Researcher: The target is a serine aminopeptidase S33 domain-containing protein from Verrucomicrobiota.

Target sequence: MPKNRVVWDLGYFGEERKPRPEGSWIGIGHSFGLIHLMANLQGCCGLIGLQGFLNFLGDGDLRERRQRELSGLQKAFRRDPAKTLQSFYKACGASIAFSKLNKDPLQRDLDALELAYAVPDLPILLMGAEDDIIVPPELIYNNAASHSNVTVEILDRGKHALGHLHPKAVISLFQKHFNNFNENLAAQRPQS

Starting antibody Fv, numbered sequentially along each chain: VH: QVQLQQSGPELVRPGVSVKISCKGSGYTSPLKLTHWVKQSHAESLEWIGVIDLGDGETNYNQKFKDKATMTVDISSSTAYLELARLTSEDSAIYYCARPIHNPNILAYWGQGTLVTVSS VL: DIVMTQTPKFLLVSAGDKVTITCKASQSIRRRITWYQQKPGQSPKLLIYYNSIRNTGVPDRFTGSGYGTDFTFTISTVQAEDLAVYFCQQAEELPLTFGGGTKVEIK

Here is the predicted structure of the unmutated complex.
């Protein structure tokens, strides 16, 4: 039986997207990293979102508030990109050092948050945290609601920073939801 | 259209065993779990356990551990609930249910199987 | 086991009335409460999960709220077809446990 490779995407805005491996793979994306993985799904047999989303704004009661917040973020980024990103990642419960800031790719990634994305017909696990204010559990379930191939797990805590979870624990939860996968990988996670 | 079809009503004497079936169709969810729930009267729902239809792994409510046995026929995706040494306290409607999105959210329910234990 | 205490046991209301049902969990279940409707002679039907999320096709008049141990289910403007028994269920841990039910009758 062929074995799947694991592809990690940490979801940093503005990063160059890596080529996909040849053959079969499972993608693990934190936040916007799920969208990065979905840009090229050739060979992909499953996706795991660590506070990933398919529709960042959501529907119903949350949509107008979240749209206003995103519009504000977009405007703030045009005025002061570095300060805006620093504040955004702090709100996520993470910190990141920028060695070089390229405004145009970052602005395109922020604008992409307004879009809703077509949901691929493959197994998708969306994981969240109770205390995440960026991609809250209600949004995750909202994104799953019309897609029977999407399952959800919500952890007690982790804010918007589940990207540092141990790969073995993440893959184990995926296999629990999709027990038809035989995944026996030496999972490799980028050092950060 | 998801449908869970259960076997028909059972009228049995005390001390006998009964085996109830639950067969699903129309699933697009990857959660291959079947839960069993007992309803003794209109205001009494009790969770019996859950079985994984892919490998037969089970988790039982301790209350039912010596009463109930869950099995699966993987080739037909049919779950079974066997109730042993029946007494009048086992008279109830037994439901199968399957989740969506999360293992513990019971979205789809069978029509129920009435088990009546009479002397 | 987590005990779910559901009140009231019975409501007789007129069409158009607001129905309020409460569930109290014996320990925190955070937002992992589920609400079911069971009409006479039918199986339970999922209405609300994860505290406040309506299942597909469930009308807006059905809402849920709460956190931790105290939860409320509301029918804002009850209709004749809402005659049913309503159950809460905690989805936090196994064994899954249900409230004792609330029978809603319409005058």
């Amino acid at each position: 039986m062929p074995k799947n490779r694991v592809v990690w995407d940490l979801g940093y805005f503005g990063e160059e997207r890596k080529p996909r491996p040849e053959g079969s793979w499972i993608g693990i994306g934190h936040s916007f990293g799920l969208i990065h993985l979905m840009a090229n799904l050739q060979g992909c047999c499953g996706l795991i979102g660590l506070q990933g989303f398919l529709n960042f704004l959501g529907d119903g009661d949350l949509r107008e508030r979240r749209q206003r917040e995103l519009s504000g973020l977009q405007k703030a980024f045009r005025r002061d990109p570095a300060k805006t990103l620093q504040s955004f990642y702090k709100a996520c419960g993470a910190s990141i050092a920028f060695s070089k800031l390229n405004k145009d790719p970052l602005q395109r990634d922020l604008d992409a948050l307004e879009l809703a994305y077509a949901v691929p017909d493959l197994p998708i696990l969306l994981m969240g945290a109770e205390d995440d204010i960026i991609v809250p559990p209600e949004l995750i379930y909202n994104n799953a609601a019309s897609h029977s191939n999407v399952t959800v797990e919500i952890l007690d805590r982790g804010k918007h920073a589940l990207g540092h979870l141990h790969p073995k624990a993440v893959i184990s939860l995926f296999q629990k939801h999709f027990n038809n996968f035989n995944e026996n990988l030496a999972a490799q996670r980028p050092q950060s | 259209q998801v449908q869970l079809q259960q076997s028909g009503p059972e009228l049995v004497r005390p001390g006998v065993s009964v085996k109830i079936s639950c067969k699903g169709s129309g699933y697009t969810s990857p959660l291959k779990l079947t839960h069993w729930v007992k309803q003794s009267h209109a205001e009494s729902l009790e969770w019996i356990g859950v079985i994984d239809l892919g490998d037969g792994e089970t988790n039982y409510n301790q209350k039912f551990k010596d009463k109930a046995t869950m099995t699966v026929d993987i080739s037909s995706s049919t779950a079974y609930l066997e109730l042993a040494r029946l007494t009048s306290e086992d008279s109830a409607i037994y439901y199968c249910a399957r989740p969506i999105h999360n293992p513990n959210i019971l979205a789809y329910w069978g029509q129920g199987t009435l088990v009546t234990v009479s002397s | 086991d987590i005990v779910m205490t559901q009140t009231p046991k019975f409501l007789l209301v007129s069409a158009g009335d607001k129905v309020t049902i409460t569930c109290k969990a014996s320990q925190s279940i955070r937002r992992r409460i589920t609400w079911y409707q069971q009409k006479p002679g039918q199986s339970p039907k999922l209405l609300i999960y994860y505290n406040s999320i309506r299942n597909t096709g469930v009308p807006d008049r059905f809402t849920g709220s709460g956190y931790g141990t105290d939860f409320t289910f509301t029918i804002s403007t009850v209709q004749a077809e809402d005659l049913a028994v309503y159950f809460c269920q905690q989805a936090e841990e196994l064994p899954l446990t249900f409230g004792g039910g609330t029978k809603v009758e319409i005058k």

Modeller: All structures and outcomes here are computed predictions, not measurements.

Researcher: What happens with heavy Gly54→Asp, light Arg32→Lys and light Tyr50→Thr?

Modeller: The combination is predicted to be very harmful, leaving no reliable pose. In the starting design, light Arg32 forms a salt bridge with target Glu130 and hydrogen-bonds to the target's Ile154 backbone. Light Tyr50 hydrogen-bonds to that same glutamate and rests against target Pro137 and Tyr141, a surface threonine is probably too small to cover. Heavy Gly54 has no stable contact.

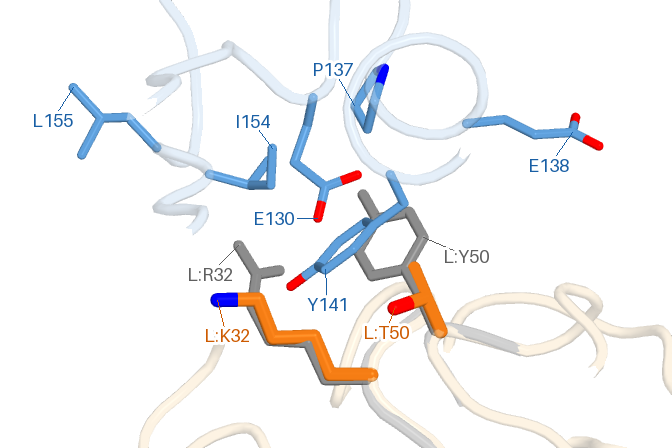
Light Tyr50→Thr and Arg32→Lys are overlaid on the earlier pose near target Glu130, Tyr141 and Ile154, with old side chains gray, new ones orange and target residues blue. Here and below, any dashes link polar atoms that lie close in one sampled model; some don't hold up in repeat predictions, and the text doesn't count them.

Researcher: And heavy Gly54→Tyr with light Tyr50→Asn?

Modeller: Also very harmful in the prediction, with no dependable placement. Asparagine can hydrogen-bond but lacks the ring that light Tyr50 lays against the target. Replacing heavy Gly54 could also strain CDR-H2, so the cause stays uncertain.

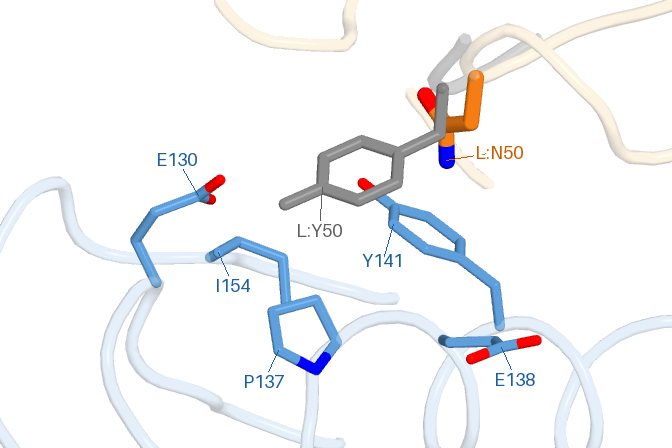
Light Tyr50→Asn is shown with target Glu130, Pro137 and Tyr141.

Researcher: How about heavy Asp52→Thr and Asn102→Ile?

Modeller: These are predicted to be strongly harmful, and the pose becomes uncertain. Heavy Asp52 hydrogen-bonds to target Asn179, and heavy Asn102 to the backbone of target Val152. Isoleucine's side chain cannot make that bond, and its branched bulk may fit poorly beside the target strand.

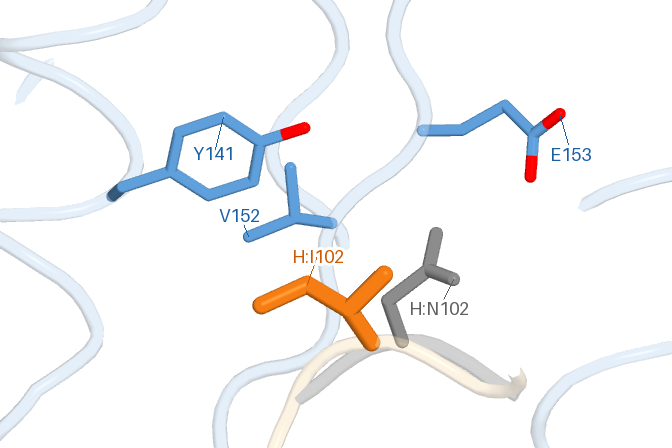
Heavy Asn102→Ile appears beside target Tyr141, Val152 and Glu153.

Researcher: What about heavy Ser29→Tyr, Ile100→Leu and Asn102→Ser?

Modeller: They are predicted to be harmless but no improvement, so the starting design remains the current lead. Heavy Tyr29 reaches target Leu122 and Asn149, where serine only grazes target Ser148, and heavy Leu100 adds packing on that Ser148. However, heavy Ser102 loses the bond to target Val152, and heavy Ile105 leaves target Tyr141. Gains and losses may cancel.

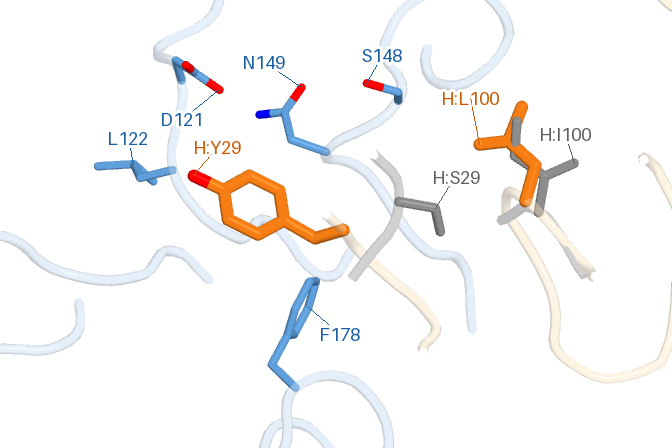
Heavy Ser29→Tyr and Ile100→Leu are drawn with target Leu122, Ser148 and Asn149.

Researcher: Suppose we take heavy Asp52→Asn and light Arg32→His.

Modeller: The prediction is harmless, with no real change, and neither is kept. Heavy Asn52 preserves the hydrogen bond to target Asn179, which needs no charge. Light His32 only brushes target Glu130 and Ile154, giving up arginine's salt bridge and backbone bond. Light Arg30 and Arg31, which also pair with that glutamate in the current lead, may cushion the loss.

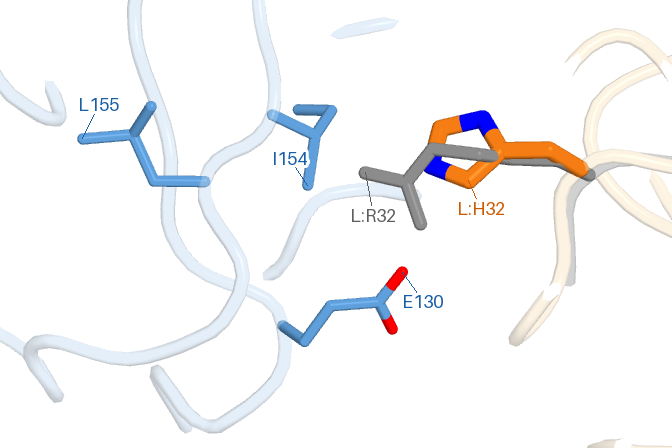
Light Arg32→His is shown near target Glu130 and Ile154.

Researcher: What do heavy Leu31→Phe and light Arg31→Ile do?

Modeller: They are predicted to be severely harmful, with no trustworthy pose. Heavy Leu31 nestles against target Thr151 and His177, where a rigid ring may be too large. Isoleucine also removes the charge behind light Arg31's salt bridge with target Glu130.

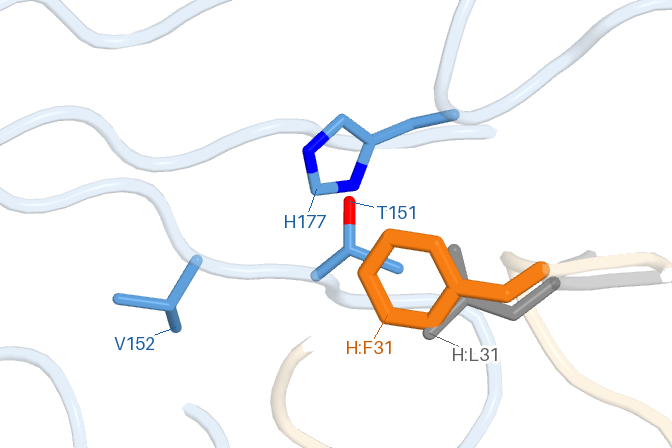
Heavy Leu31→Phe is superposed on the earlier pose beside target Thr151 and His177.

Researcher: And heavy Leu31→Phe with heavy Thr28→Val?

Modeller: Very harmful again, by prediction, and the antibody finds no settled position. Valine resembles threonine in shape but lacks the hydroxyl for heavy Thr28's hydrogen bond to target Ser148. Phenylalanine is common to both this variant and the previous one, which makes it suspect without isolating it.

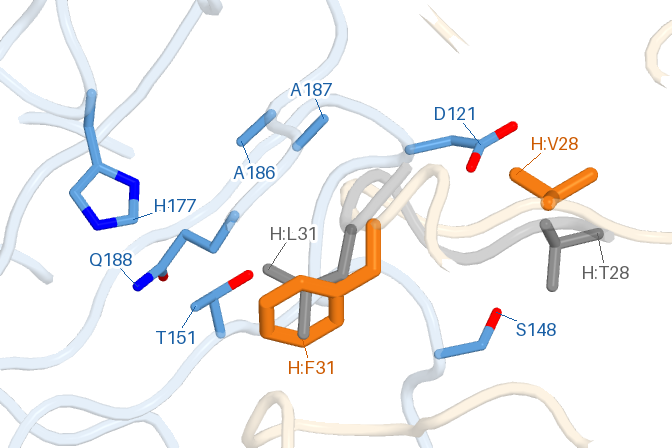
Heavy Leu31→Phe and Thr28→Val appear with target Ser148, Thr151 and His177.

Researcher: What follows from heavy Pro30→Leu, light Arg30→His and light Ile53→Lys?

Modeller: A large harmful effect is predicted, with no credible pose to inspect. Heavy Pro30 fits against target Asn149, Thr151 and Phe178, and its ring may help shape CDR-H1. Histidine is a short, mostly neutral substitute for light Arg30, which bridges target Glu130 and Asp156. Lysine puts a charge where light Ile53 lies against target Glu138 and Tyr141. Any of these could contribute.

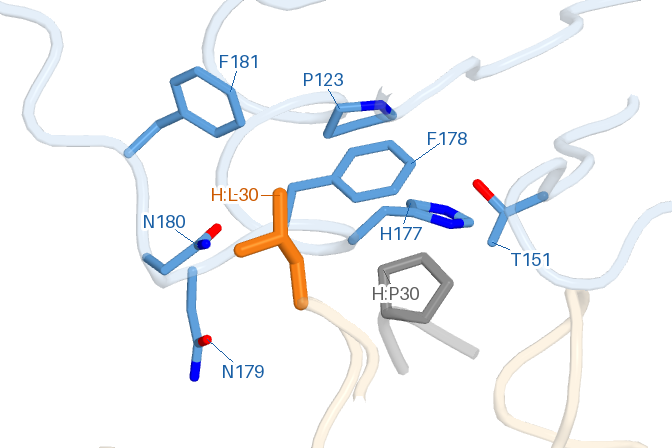
Heavy Pro30→Leu is laid onto the earlier pose near target Pro123, Thr151 and Phe178.

Researcher: How does heavy Asp52→Asn fare with heavy Pro103→Arg?

Modeller: This pair is predicted to be helpful, and the variant becomes the current lead. Heavy Asn52 now only skims target Asn179, while light Thr56 gains a hydrogen bond to the target's Ala145 backbone. Heavy Pro103 hardly meets target His177, and the arginine replacing it sits near target Lys176, a like charge. Those contacts don't readily explain the gain. The asparagine appeared in an earlier harmless variant, which hints that arginine matters, though neither is tested alone.

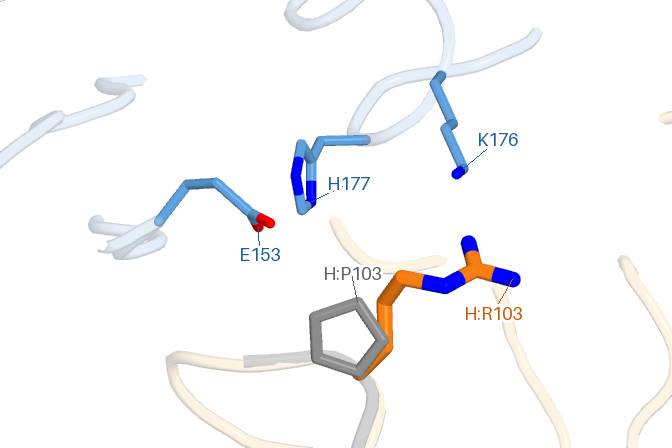
Heavy Pro103→Arg is shown with target Glu153, Lys176 and His177.

Researcher: On that background, what about heavy Ser29→Phe, Gly54→Asn and His101→Asn?

Modeller: The set is predicted to be highly harmful. Heavy His101 packs against target Ala144 and Ala145 and hydrogen-bonds to their backbones. Asparagine loses all that, keeping only the bonds to target Val150 and Val152. Heavy Phe29 finds no lasting partner, and target Ser148 loses contact with heavy Thr28 and Ile100. New contacts, including heavy Asn54 against target Asn179, apparently cannot compensate. Losing histidine's ring is a plausible cause.

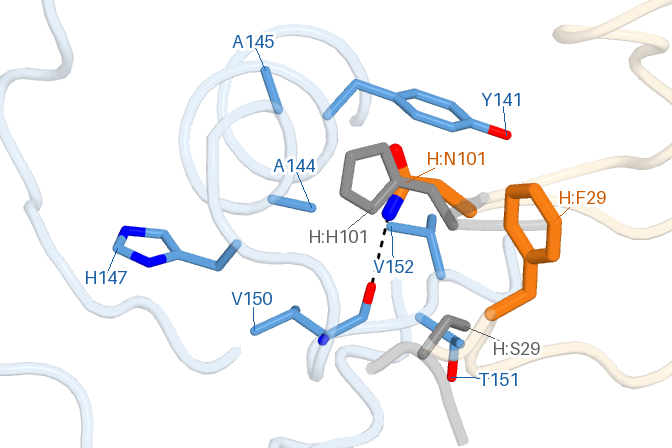
Heavy His101→Asn and Ser29→Phe are drawn with target Ala144, Ala145, Val150 and Val152.

Researcher: And heavy Leu31→Asn, heavy Asn102→Ser and light Arg32→Lys?

Modeller: Markedly harmful, according to the prediction. Polar heavy Asn31 makes only glancing contact where leucine packs against target Thr151 and His177. Heavy Ser102 drops the bond to target Val152, and light Lys32 keeps the bond to target Ile154 but loses the salt bridge to target Glu130. Earlier harmless variants tolerate those latter two losses separately, so I suspect the missing leucine, although the effects may add up.

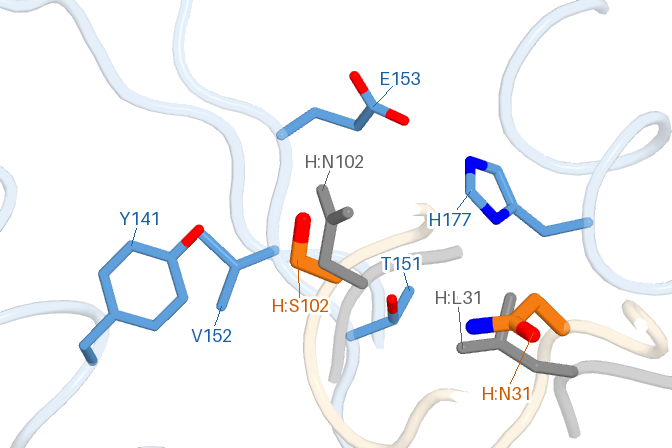
Heavy Leu31→Asn and Asn102→Ser appear beside target Thr151, Val152 and His177.

Researcher: What about heavy Pro30→Ser, light Arg30→Pro and light Tyr50→Lys?

Modeller: Together they are predicted to be very harmful, and no convincing pose emerges. Serine offers less nonpolar surface than heavy Pro30, which here contacts target Pro123, Asn149 and Phe178. Proline cannot reproduce light Arg30's salt bridge with target Asp156, and lysine lacks the flat face that light Tyr50 presents to target Pro137 and Tyr141. Their separate effects are unknown.

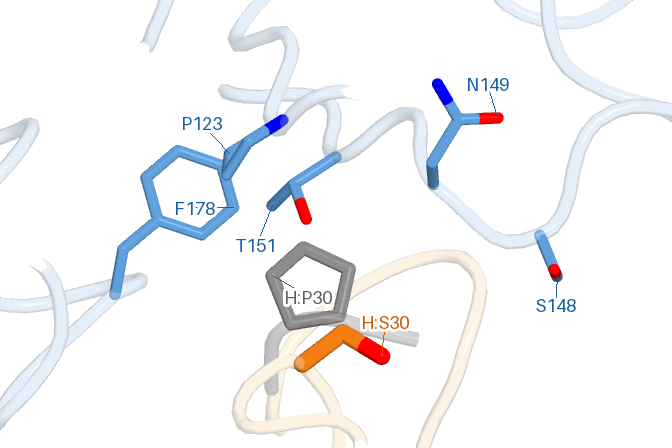
Heavy Pro30→Ser is overlaid on the earlier pose near target Pro123, Asn149 and Phe178.

Researcher: What is the effect of heavy Asp55→Asn, heavy Asn104→Phe and light Glu92→Arg?

Modeller: It is predicted to be helpful, and all three carry forward into the current lead. None of the original residues has a steady target contact. Light Arg92 now forms a salt bridge with target Asp156, as does light Arg32, while light Thr56 loses its bond to target Ala145. Heavy Asn55 just grazes target Asn179, and heavy Phe104 makes no consistent contact. Reversing a negative charge near an acidic patch is the likeliest explanation, though it isn't isolated.

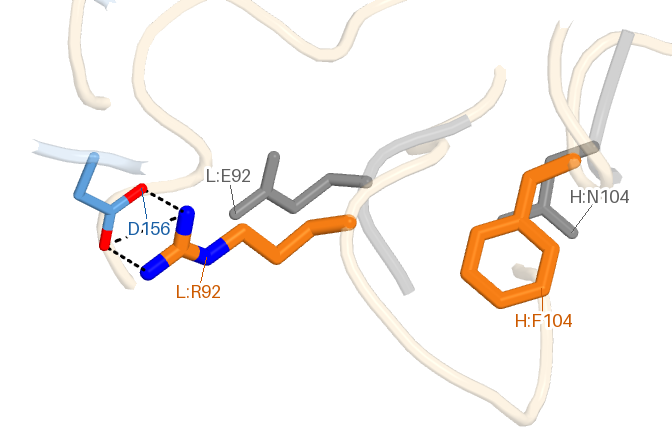
Light Glu92→Arg and heavy Asn104→Phe are shown with target Asp156.

Researcher: And heavy Leu31→Val, heavy Asn52→Tyr and light Arg30→Gly?

Modeller: These are predicted to be harmful, so the current lead stands. Heavy Val31 retains the packing on target Thr151 and His177, though heavy Pro30 slips off that threonine. Heavy Tyr52 trades a faint touch on target Asn179 for packing on target Lys176. Glycine erases light Arg30's salt bridges with target Glu130 and Asp156, which probably outweighs the new contacts.

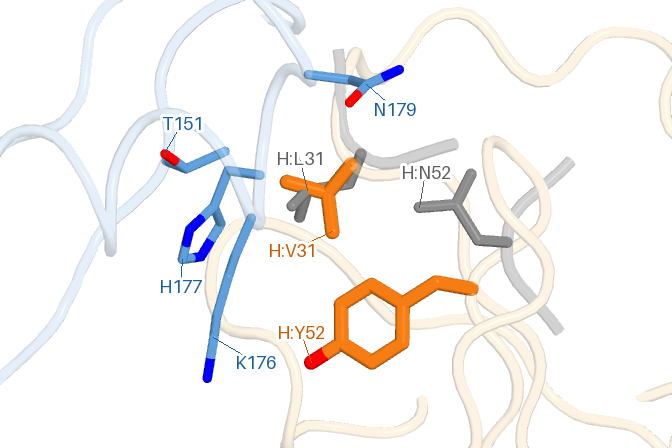
Heavy Leu31→Val and Asn52→Tyr are drawn with target Thr151, Lys176, His177 and Asn179.

Researcher: Which design is best overall?

Modeller: The one carrying heavy Asp52→Asn, Asp55→Asn, Pro103→Arg and Asn104→Phe, plus light Glu92→Arg. It is predicted to be far better than the start, with moderate confidence in its interface. In this complex, heavy Arg103 forms a salt bridge with target Glu153 and rests against target His177.

Its sequence is: VH: QVQLQQSGPELVRPGVSVKISCKGSGYTSPLKLTHWVKQSHAESLEWIGVINLGNGETNYNQKFKDKATMTVDISSSTAYLELARLTSEDSAIYYCARPIHNRFILAYWGQGTLVTVSS VL: DIVMTQTPKFLLVSAGDKVTITCKASQSIRRRITWYQQKPGQSPKLLIYYNSIRNTGVPDRFTGSGYGTDFTFTISTVQAEDLAVYFCQQARELPLTFGGGTKVEIK

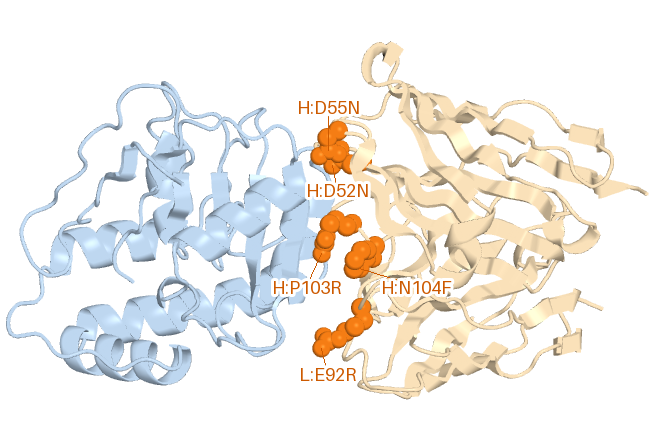
The whole final complex shows the target in pale blue, the binder in pale orange and side chains that differ from the start as orange spheres.

Researcher: What does this target want from a binder?

Modeller: The predictions favor positive charge facing its acidic residues: light Arg30, Arg31, Arg32 and Arg92 around target Glu130 and Asp156, and heavy Arg103 beside target Glu153. Of these, light position 32 appears to tolerate histidine.

They also favor aromatic and nonpolar cover for target Tyr141, from light Tyr49, Tyr50 and Ile53 and heavy Ile105. Around target Thr151, His177 and Phe178, they favor compact nonpolar packing from heavy Pro30 and Leu31. Heavy His101 and Asn102 supply hydrogen bonds to the target backbone, and heavy Thr28 a hydroxyl for target Ser148.

Since every variant combines mutations, the warnings are inferences. The predictions argue against removing light Tyr50's ring or light Arg30's charge, replacing heavy Pro30, Gly54 or His101, and putting a bulky aromatic or polar side chain at heavy position 31.